# Nanobody substitutions against an ACB domain-containing protein

The target is an ACB domain-containing protein from Ecdysozoa.

Target sequence: MAFEEAADKVKKLKTSPNNDELLELYALYKQGTVGDNNTAKPGMLDMKGKAKWSAWDGKKGTPQAKAKELYIAKVDELVGKYGLQ

Starting nanobody (both chains are numbered sequentially as shown): EVQLVESGGGLVQPGGSLRLSCAASGFSFGGAYNIGWVRRAPGKGEELVARLDTILDLTSYADSVKGRFTISADISKNTAYLQMNSLRVEDTAVYYCARGRLGRRLSGGGFDYWGQGTLVTVSS

In silico complex, binder last:
């Protein structure tokens, strides 16, 4: 399953992913498309930005191609868990 | 108390555009929620036409509105929007803004707070 097809499938899940699942999807997507986190840590008042930043930062060192594979695998897991519309 | 107040409905000709607004109070769109627009046409059940999660801004649209409707939110105004373009007679419905927890079904039952609705009529 191609990386782009996986990203499209996420939009078709019957159930909204929970917060942890959304953060994992985000982190793998950013690691796959951009690579290692190269941005400054957001301030304490930006709790959503801090959570996203930390999730992406935790993938540092993962090659972009591997991150795309992990993203596809995670989406396949969520499709099995929630079903597609 | 959580409240959602819709506005922007009205009468529009086919092919026209409207922008619906949903002003929220009692919670922040900066939190962890799904925000949805659900419509109810006469004699039909509810249809989730658009939704947005407030974490990743991940959006989903019903096939009937894809390419024509856009959901968005402005955290600074605590307001969600539905931009409706290329309107058709079959888009005539009462449109409700709704909020739900993450991890819930993307259907009417997955939302726990609802606005009063705003009527959109698409007619010549």
């Amino acid at each position: 399953m191609a990386f782009e097809e996986a990203a499209d499938k996420v939009k078709k899940l019957k159930t909204s992913p929970n917060n942890d699942e959304l953060l994992e999807l985000y982190a793998l997507y950013k690691q796959g498309t951009v690579g290692d986190n190269n941005t400054a840590k957001p301030g304490m008042l930006d709790m959503k930005g801090k959570a996203k930043w930390s999730a992406w930062d935790g993938k540092k060192g993962t090659p972009q191609a591997k991150a795309k594979e992990l993203y596809i695998a995670k989406v396949d897991e969520l499709v099995g868990k929630y079903g597609l519309q | 108390e959580v409240q959602l107040v819709e506005s922007g409905g009205g009468l529009v000709q086919p092919g026209g555009s409207l922008r619906l607004s949903c002003a929220a109070s009692g919670f922040s769109f900066g939190g962890a929620y799904n925000i949805g627009w659900v419509r109810r046409a006469p004699g039909k059940g509810e249809e989730l036409v658009a939704r947005l999660d407030t974490i990743l801004d991940l959006t989903s649209y019903a096939d009937s509105v894809k390419g024509r409707f856009t959901i968005s939110a402005d955290i600074s105004k605590n307001t969600a929007y539905l931009q409706m373009n290329s309107l058709r007679v079959e888009d005539t419905a009462v449109y409700y803004c709704a909020r739900g927890r993450l991890g819930r079904r993307l259907s009417g039952g997955g939302f726990d707070y609802w606005g009063q609705g705003t009527l959109v009529t698409v007619s010549s």

All structures and binding effects described here are computed predictions, which only experiments could confirm.

1. What does L102F, in the binder's CDR3 loop, do to the starting design? The variant is expected to be a much weaker binder. L102 rests against target residues N18, N19 and L22, where a loop meets a helix, and with phenylalanine the nanobody cannot be placed reliably on the target. The rigid ring is probably a poor fit for a space that suits the smaller, branched leucine. The starting sequence remains the working design.

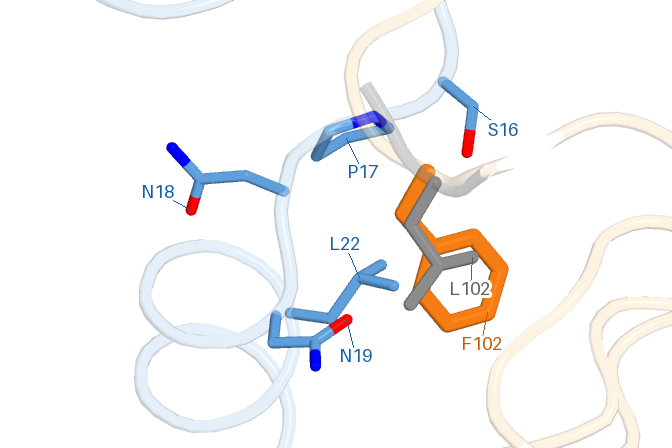
L102F is shown near target S16, P17, N18, N19 and L22, with the old side chain in gray, the new one in orange and the target's residues in blue. Only one of the repeated predictions is pictured each time, with dashes for its possible hydrogen bonds; the text follows the consensus of the predictions, so the two can differ.

2. How does the binder fare with I55L in CDR2? The modelled interface improves. I55 touches the target's helical residues L22 and L23, and leucine keeps both while also reaching N19 and K48. The two side chains are equal in size, so branching farther from the backbone seems to suit this surface. Elsewhere, binder G103 gains a backbone hydrogen bond with target P17, and binder L58 leaves target V10. I55L enters the working design.

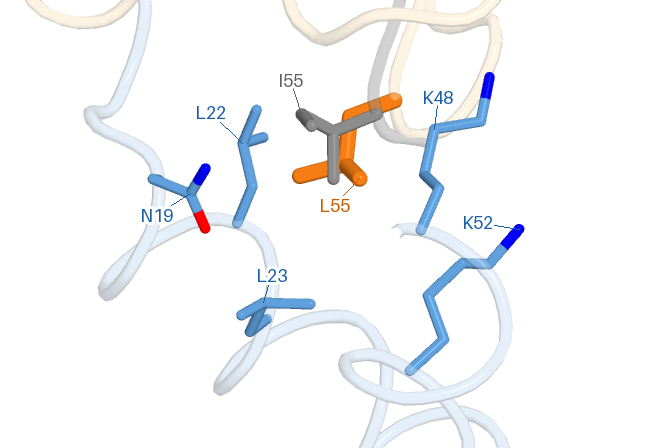
I55L is shown with target N19, L22, L23, K48 and K52.

3. What follows from T54K, at the neighboring CDR2 position? The substitution is predicted to destabilize the complex severely. Binder T54 uses its backbone to hydrogen bond with target K48, whereas the lysine variant has no dependable bound arrangement. Lysine offers the same backbone groups, so the cause may be a change in loop shape or an added positive charge in the region of target K48. T54 stays.

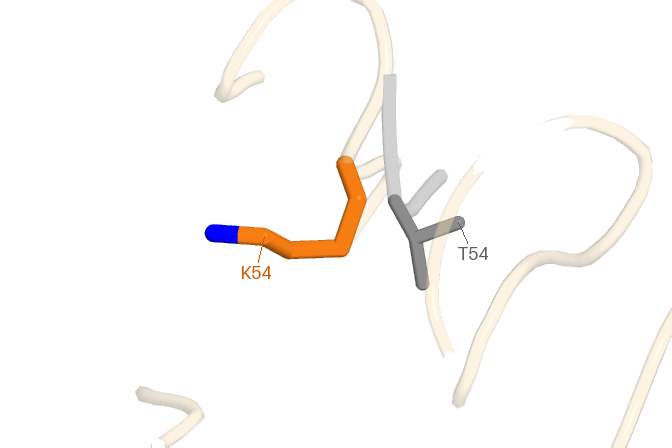
T54K is shown with no target residue close enough to be drawn.

4. Where does G103I, in CDR3, rank against the working design? It ranks far lower. The backbone of binder G103 hydrogen bonds with the backbones of target loop residues S16 and P17, and no trustworthy complex emerges with isoleucine. Such a close approach between main chains may leave no room for a branched side chain, so glycine is kept.

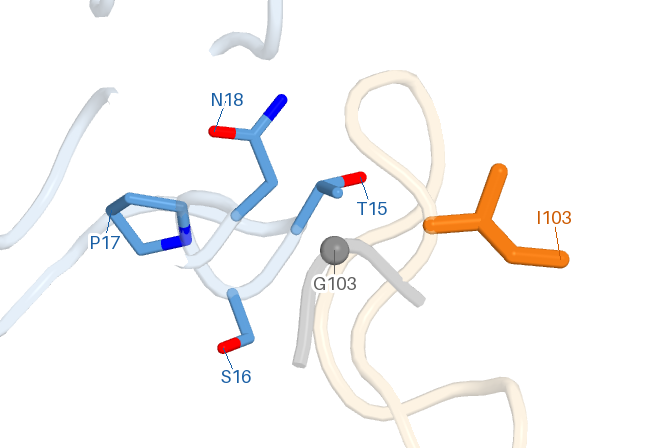
G103I is laid onto the earlier design's pose beside target T15, S16, P17 and N18.

5. What is the effect of G103S, which puts a small polar side chain at the same position? It is computed to be highly unfavorable. Where glycine pairs with target S16 and P17, serine leaves the binding geometry uncertain. Because serine adds so little bulk, the binder's loop may depend on backbone angles that only glycine adopts easily. The working design is unchanged.

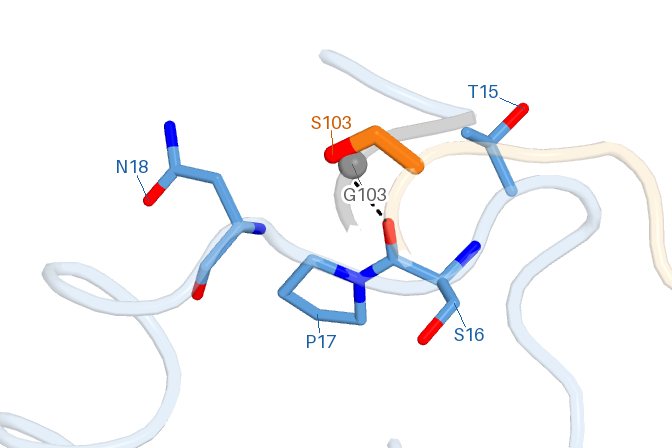
G103S is shown with target T15, S16, P17 and N18.

6. How does the complex respond to R51E, a charge reversal in the binder's CDR2? The modelled interface deteriorates sharply. R51 has no persistent contact with the target, yet the glutamate variant lacks a reliable docked position. Direct contacts do not explain this result, although arginine might support the binding loops or their local charge balance. R51 is retained.

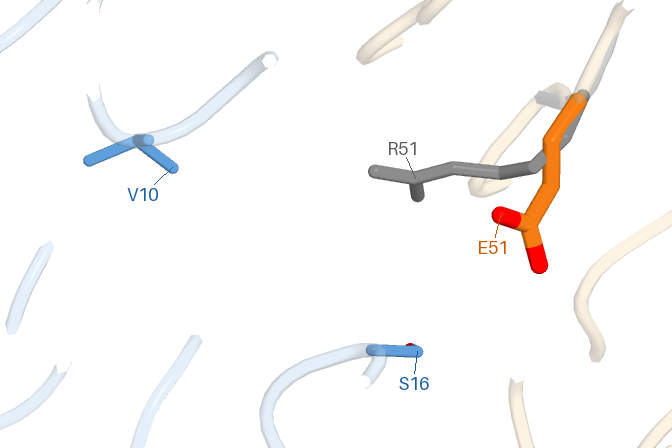
R51E is overlaid on the earlier design's pose, with target V10 and S16.

7. What happens when G108A adds a methyl group to CDR3? The variant is expected to be a stronger binder. Neither glycine nor alanine makes a lasting contact with the target here, so the contacts offer no explanation. One possibility is that alanine, which allows fewer backbone conformations, helps hold the binder's loop in its bound shape. The working design now carries I55L+G108A.

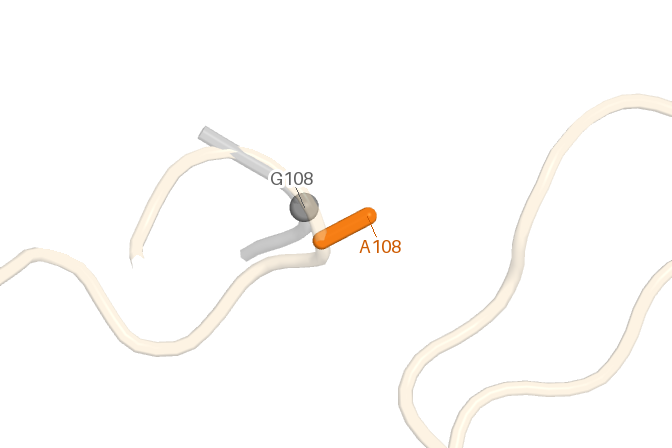
G108A is shown with no target residue near enough to appear.

8. How does G30D, in CDR1, compare with the working design? It ranks about the same. Binder G30 only grazes target K48, while aspartate forms a salt bridge with that lysine but also lies near the negatively charged target D46. The attraction and repulsion may roughly cancel. Binder L58 also regains its contact with target V10, but the substitution is not carried forward.

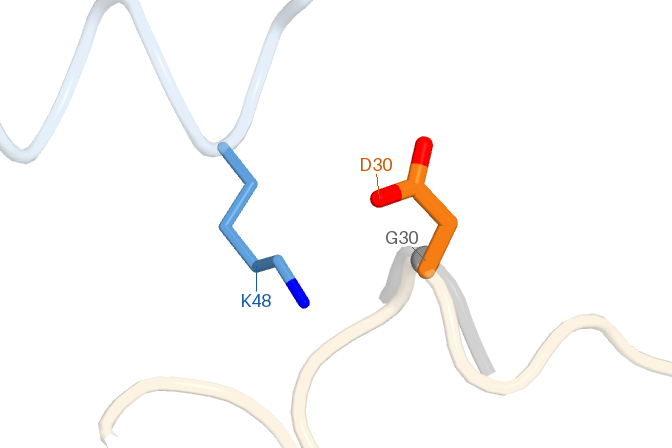
G30D is shown beside target K48.

9. What does L55W do at the CDR2 contact with the target's helices? It is predicted to destabilize the complex greatly. In the current working design, L55 lies against target N19, L22, L23, K48 and K52. Tryptophan keeps L22 and K48 and reaches A51, but gives up the others, suggesting that its double ring cannot settle into the same space. Binder L102 also loses target N18, and binder G103 loses its bond with target P17. Binder L58 meets target V10, while binder K66 comes near the like charge of target K12. Leucine stays.

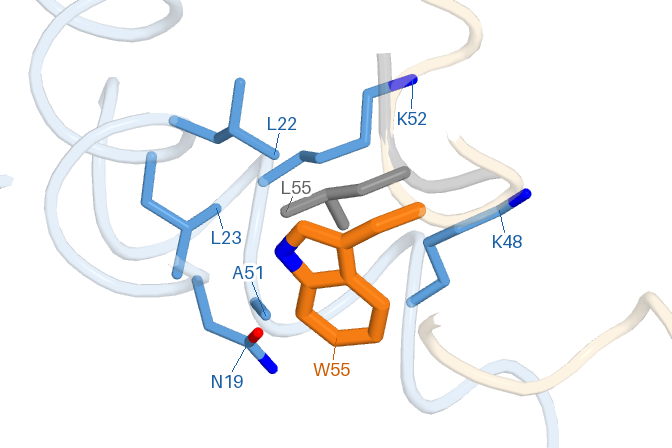
L55W is shown among target N19, L22, L23, K48, A51 and K52.

10. What is predicted for L106P in CDR3? This variant ranks far below the working design. Binder L106 makes a main-chain hydrogen bond with target K14 and lies along K14, T15 and S16, but proline yields no credible bound structure. Proline lacks an amide hydrogen and constrains the backbone, either of which could disrupt pairing with the target loop. The substitution is dropped.

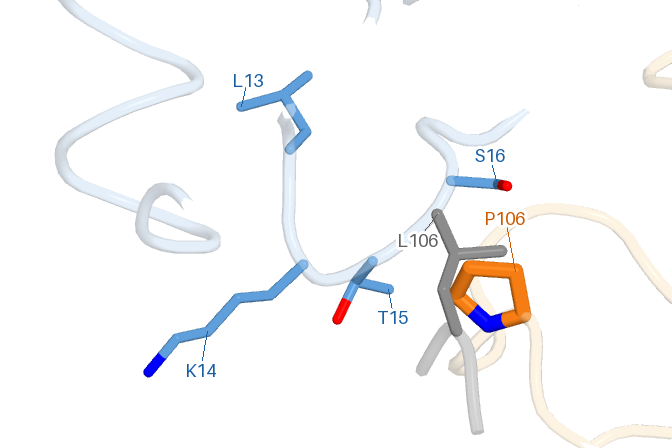
L106P is shown with target L13, K14, T15 and S16.

11. How does D53I, which exchanges an acidic CDR2 side chain for a hydrophobic one, affect the design? The change is computed to be very unfavorable. Both residues touch target L22, so the differences lie elsewhere. Binder T54 loses its hydrogen bond to target K48, and binder L55 and L106 lose target N19 and T15 respectively, although binder L58 gains target V10 and K11. The acidic group may help organize CDR2 in a way that isoleucine cannot. The working design is unchanged.

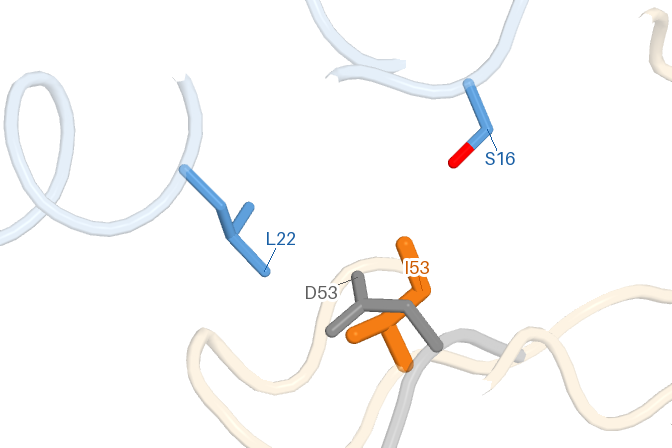
D53I is shown near target S16 and L22.

12. What comes of placing a phenyl ring in CDR2 with L55F? The variant is expected to be a weaker binder. Phenylalanine preserves leucine's contacts with target L22, L23 and K48 but not those with N19 and K52. Binder L102 also loses target N18, while binder L58 gains target V10. A flat ring appears to match this helical surface less well than leucine, which is kept.

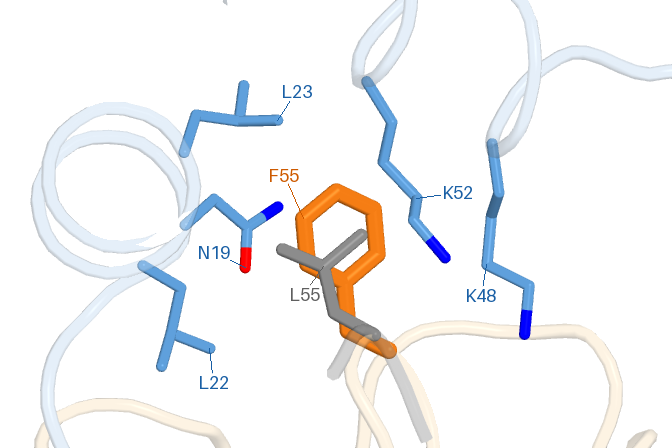
L55F is shown with target N19, L22, L23, K48 and K52.

13. How does L55Y, with a hydroxyl on that ring, compare with the working design? The modelled interface deteriorates. Tyrosine retains target N19, L22, L23 and K48 but loses K52. Within CDR2, L56 gains target L23, and L58 gains target V10 and P17. In CDR3, however, L102 loses target N18 and L22, and G103 loses its bond with target P17. Accommodating the ring seems to come at the other loop's expense, and L55 remains.

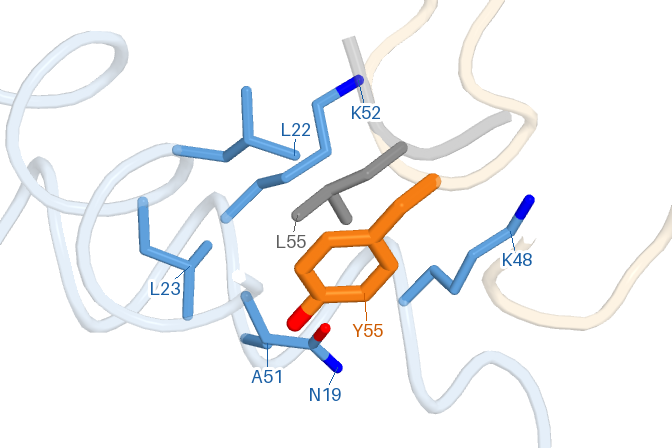
L55Y is shown among target N19, L22, L23, K48, A51 and K52.

14. What is the outcome of L106Y, where CDR3 runs along the target loop? A much weaker binder is expected. Tyrosine keeps leucine's backbone bond with target K14 and its packing against K14, T15 and S16, and it also touches L13. These contacts do not account for the large drop. The ring could bring strain or an awkwardly buried hydroxyl, but that is conjecture. L106 is retained.

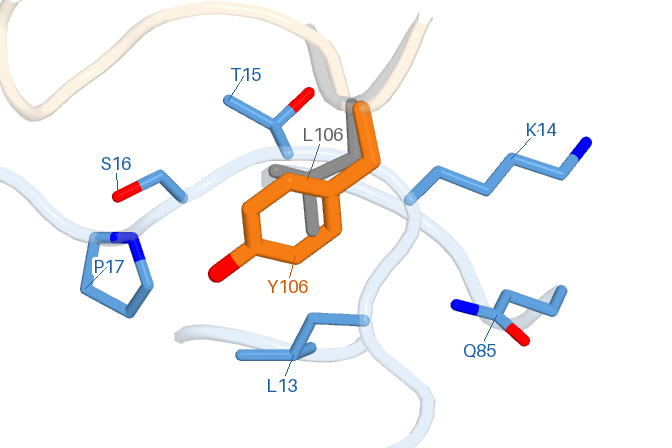
L106Y is shown with target L13, K14, T15, S16, P17 and Q85.

15. What does G103T do in the binder's CDR3? It is predicted to destabilize the complex markedly. Glycine's backbone bonds with target S16 and P17 give way to a model too uncertain for contacts to be assigned. Threonine branches right beside the backbone, which probably restricts the loop's shape, and its hydroxyl offers no evident compensation. Glycine stays.

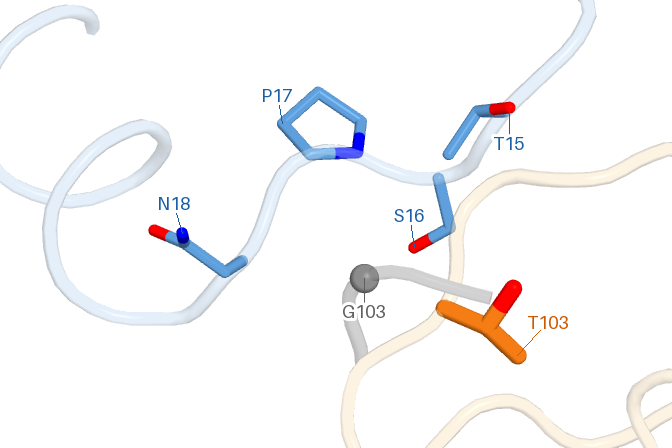
G103T is laid onto the earlier design's pose near target T15, S16, P17 and N18.

16. How does the binder fare with an aromatic residue there, in G103Y? It ranks far lower and is set aside. Tyrosine could in principle add packing surface, but the variant finds no convincing position on the target. The likely obstacle is that a side chain interferes with the close backbone pairing between binder G103 and target S16 and P17.

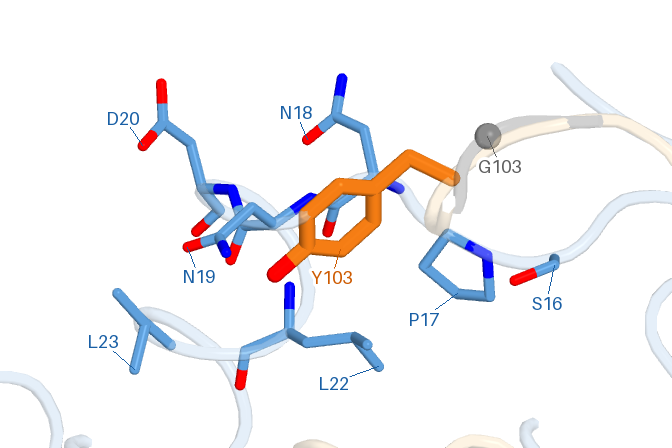
G103Y is overlaid on the earlier design's pose, with target S16, P17, N18, N19, D20, L22 and L23.

17. What changes when L106Q makes this CDR3 side chain polar? The substitution is computed to be unfavorable. Glutamine preserves the backbone bond with target K14 and the packing along K14, T15 and S16, and adds a hydrogen bond to the backbone of target L13. Binder R51 now touches target S16, and binder G103 gains a bond to S16 while losing the one with target P17. The new polar contacts may not repay the cost of stripping water from glutamine, so leucine is kept.

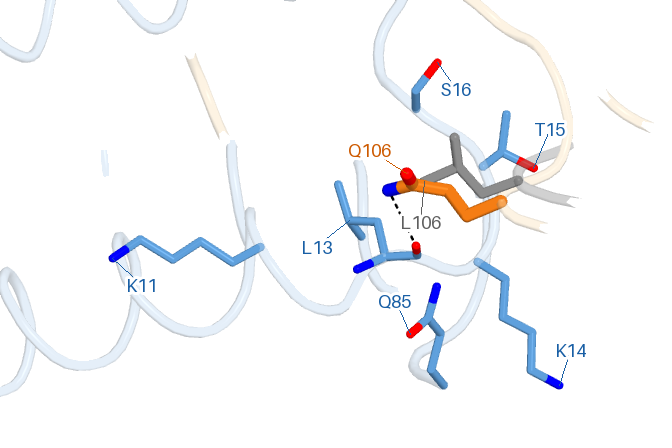
L106Q is shown with target K11, L13, K14, T15, S16 and Q85.

18. What is the effect of G103L, whose side chain branches farther out than isoleucine's? The modelled interface deteriorates drastically. Glycine's main-chain pairing with target S16 and P17 is replaced by no well-defined binding mode. Small, branched and aromatic replacements all behave this way, which suggests that the binder needs glycine's flexibility or its lack of a side chain. G103 remains.

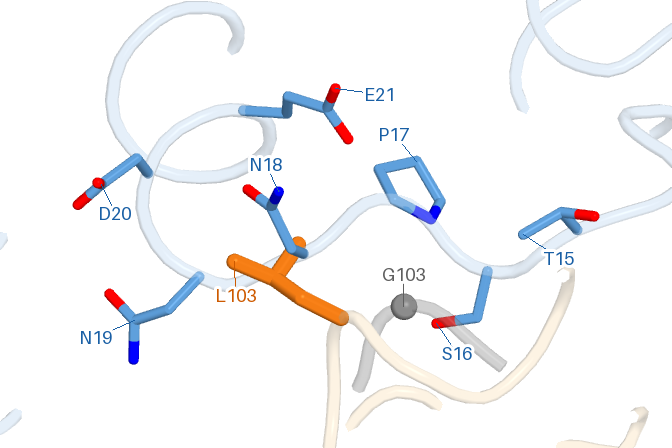
G103L is laid onto the earlier design's pose beside target T15, S16, P17, N18, N19, D20 and E21.

19. How does the complex respond to D53E, which lengthens an acidic CDR2 side chain? The substitution is predicted to stabilize it. Glutamate touches target L22 just as aspartate does. Elsewhere, the backbone of binder G30 gains a hydrogen bond to target K48, while binder L55 loses target N19. Taken with round 11, this suggests that the negative charge is useful and that extra reach lets the nearby loops settle more favorably. D53E joins the working design.

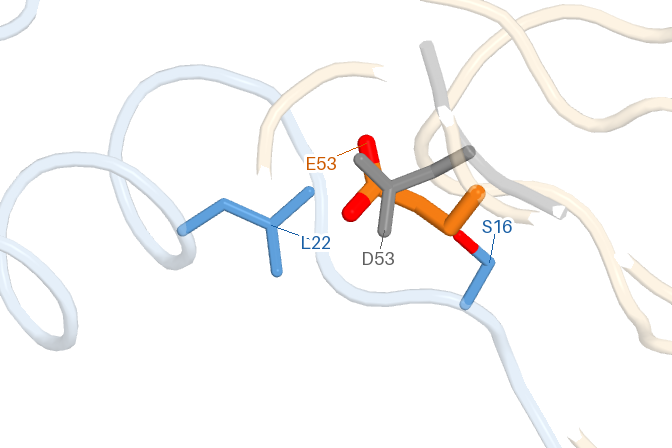
D53E is shown near target S16 and L22.

The highest-ranking design of the series carries D53E+I55L+G108A and is expected to be a much stronger binder than the starting nanobody.

Its sequence is: EVQLVESGGGLVQPGGSLRLSCAASGFSFGGAYNIGWVRRAPGKGEELVARLETLLDLTSYADSVKGRFTISADISKNTAYLQMNSLRVEDTAVYYCARGRLGRRLSAGGFDYWGQGTLVTVSS

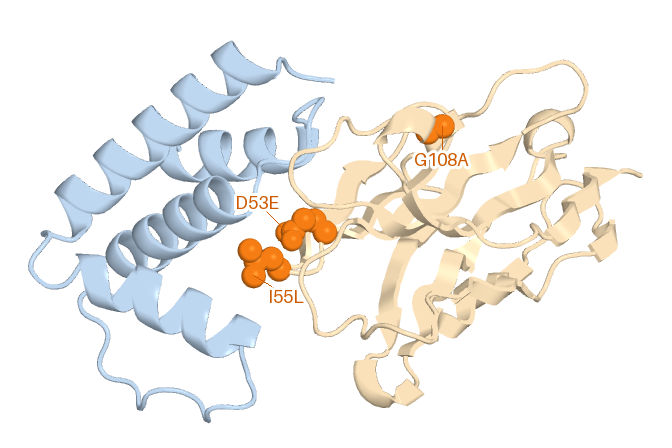
The whole final complex is shown with the target in pale blue, the binder in pale orange and the side chains of D53E+I55L+G108A as orange spheres.

What does this target want from a binder? Along the target loop from K14 to P17, the predictions favor close backbone pairing through binder G103, R104 and L106. Glycine is preferred at 103 over every replacement tried, and leucine at 106 over glutamine, tyrosine and proline. Hydrogen bonds from binder N34 to target S16 and from binder S60 to the backbone of target K11 accompany this pairing, although neither binder position is varied.

On the target's helices, the predictions favor medium-sized aliphatic side chains around L22, supplied by binder L55, L56 and L102. Leucine outranks isoleucine at 55, where it also reaches target K48 and K52. Binder position 53 does best with an acidic residue, glutamate ahead of aspartate, while the backbones of binder G30 and T54 hold target K48. Away from steady contact, arginine at binder position 51 and alanine at 108 are preferred over the alternatives tried.

The predictions argue against aromatic rings at binder positions 55, 102 and 106, any side chain at 103, proline at 106, isoleucine at 53, lysine at 54 and charge reversal at 51. An added salt bridge or hydrogen bond is not enough by itself to raise a design's rank, and the favored substitutions are small adjustments of shape that keep both CDR2 and CDR3 seated on the target.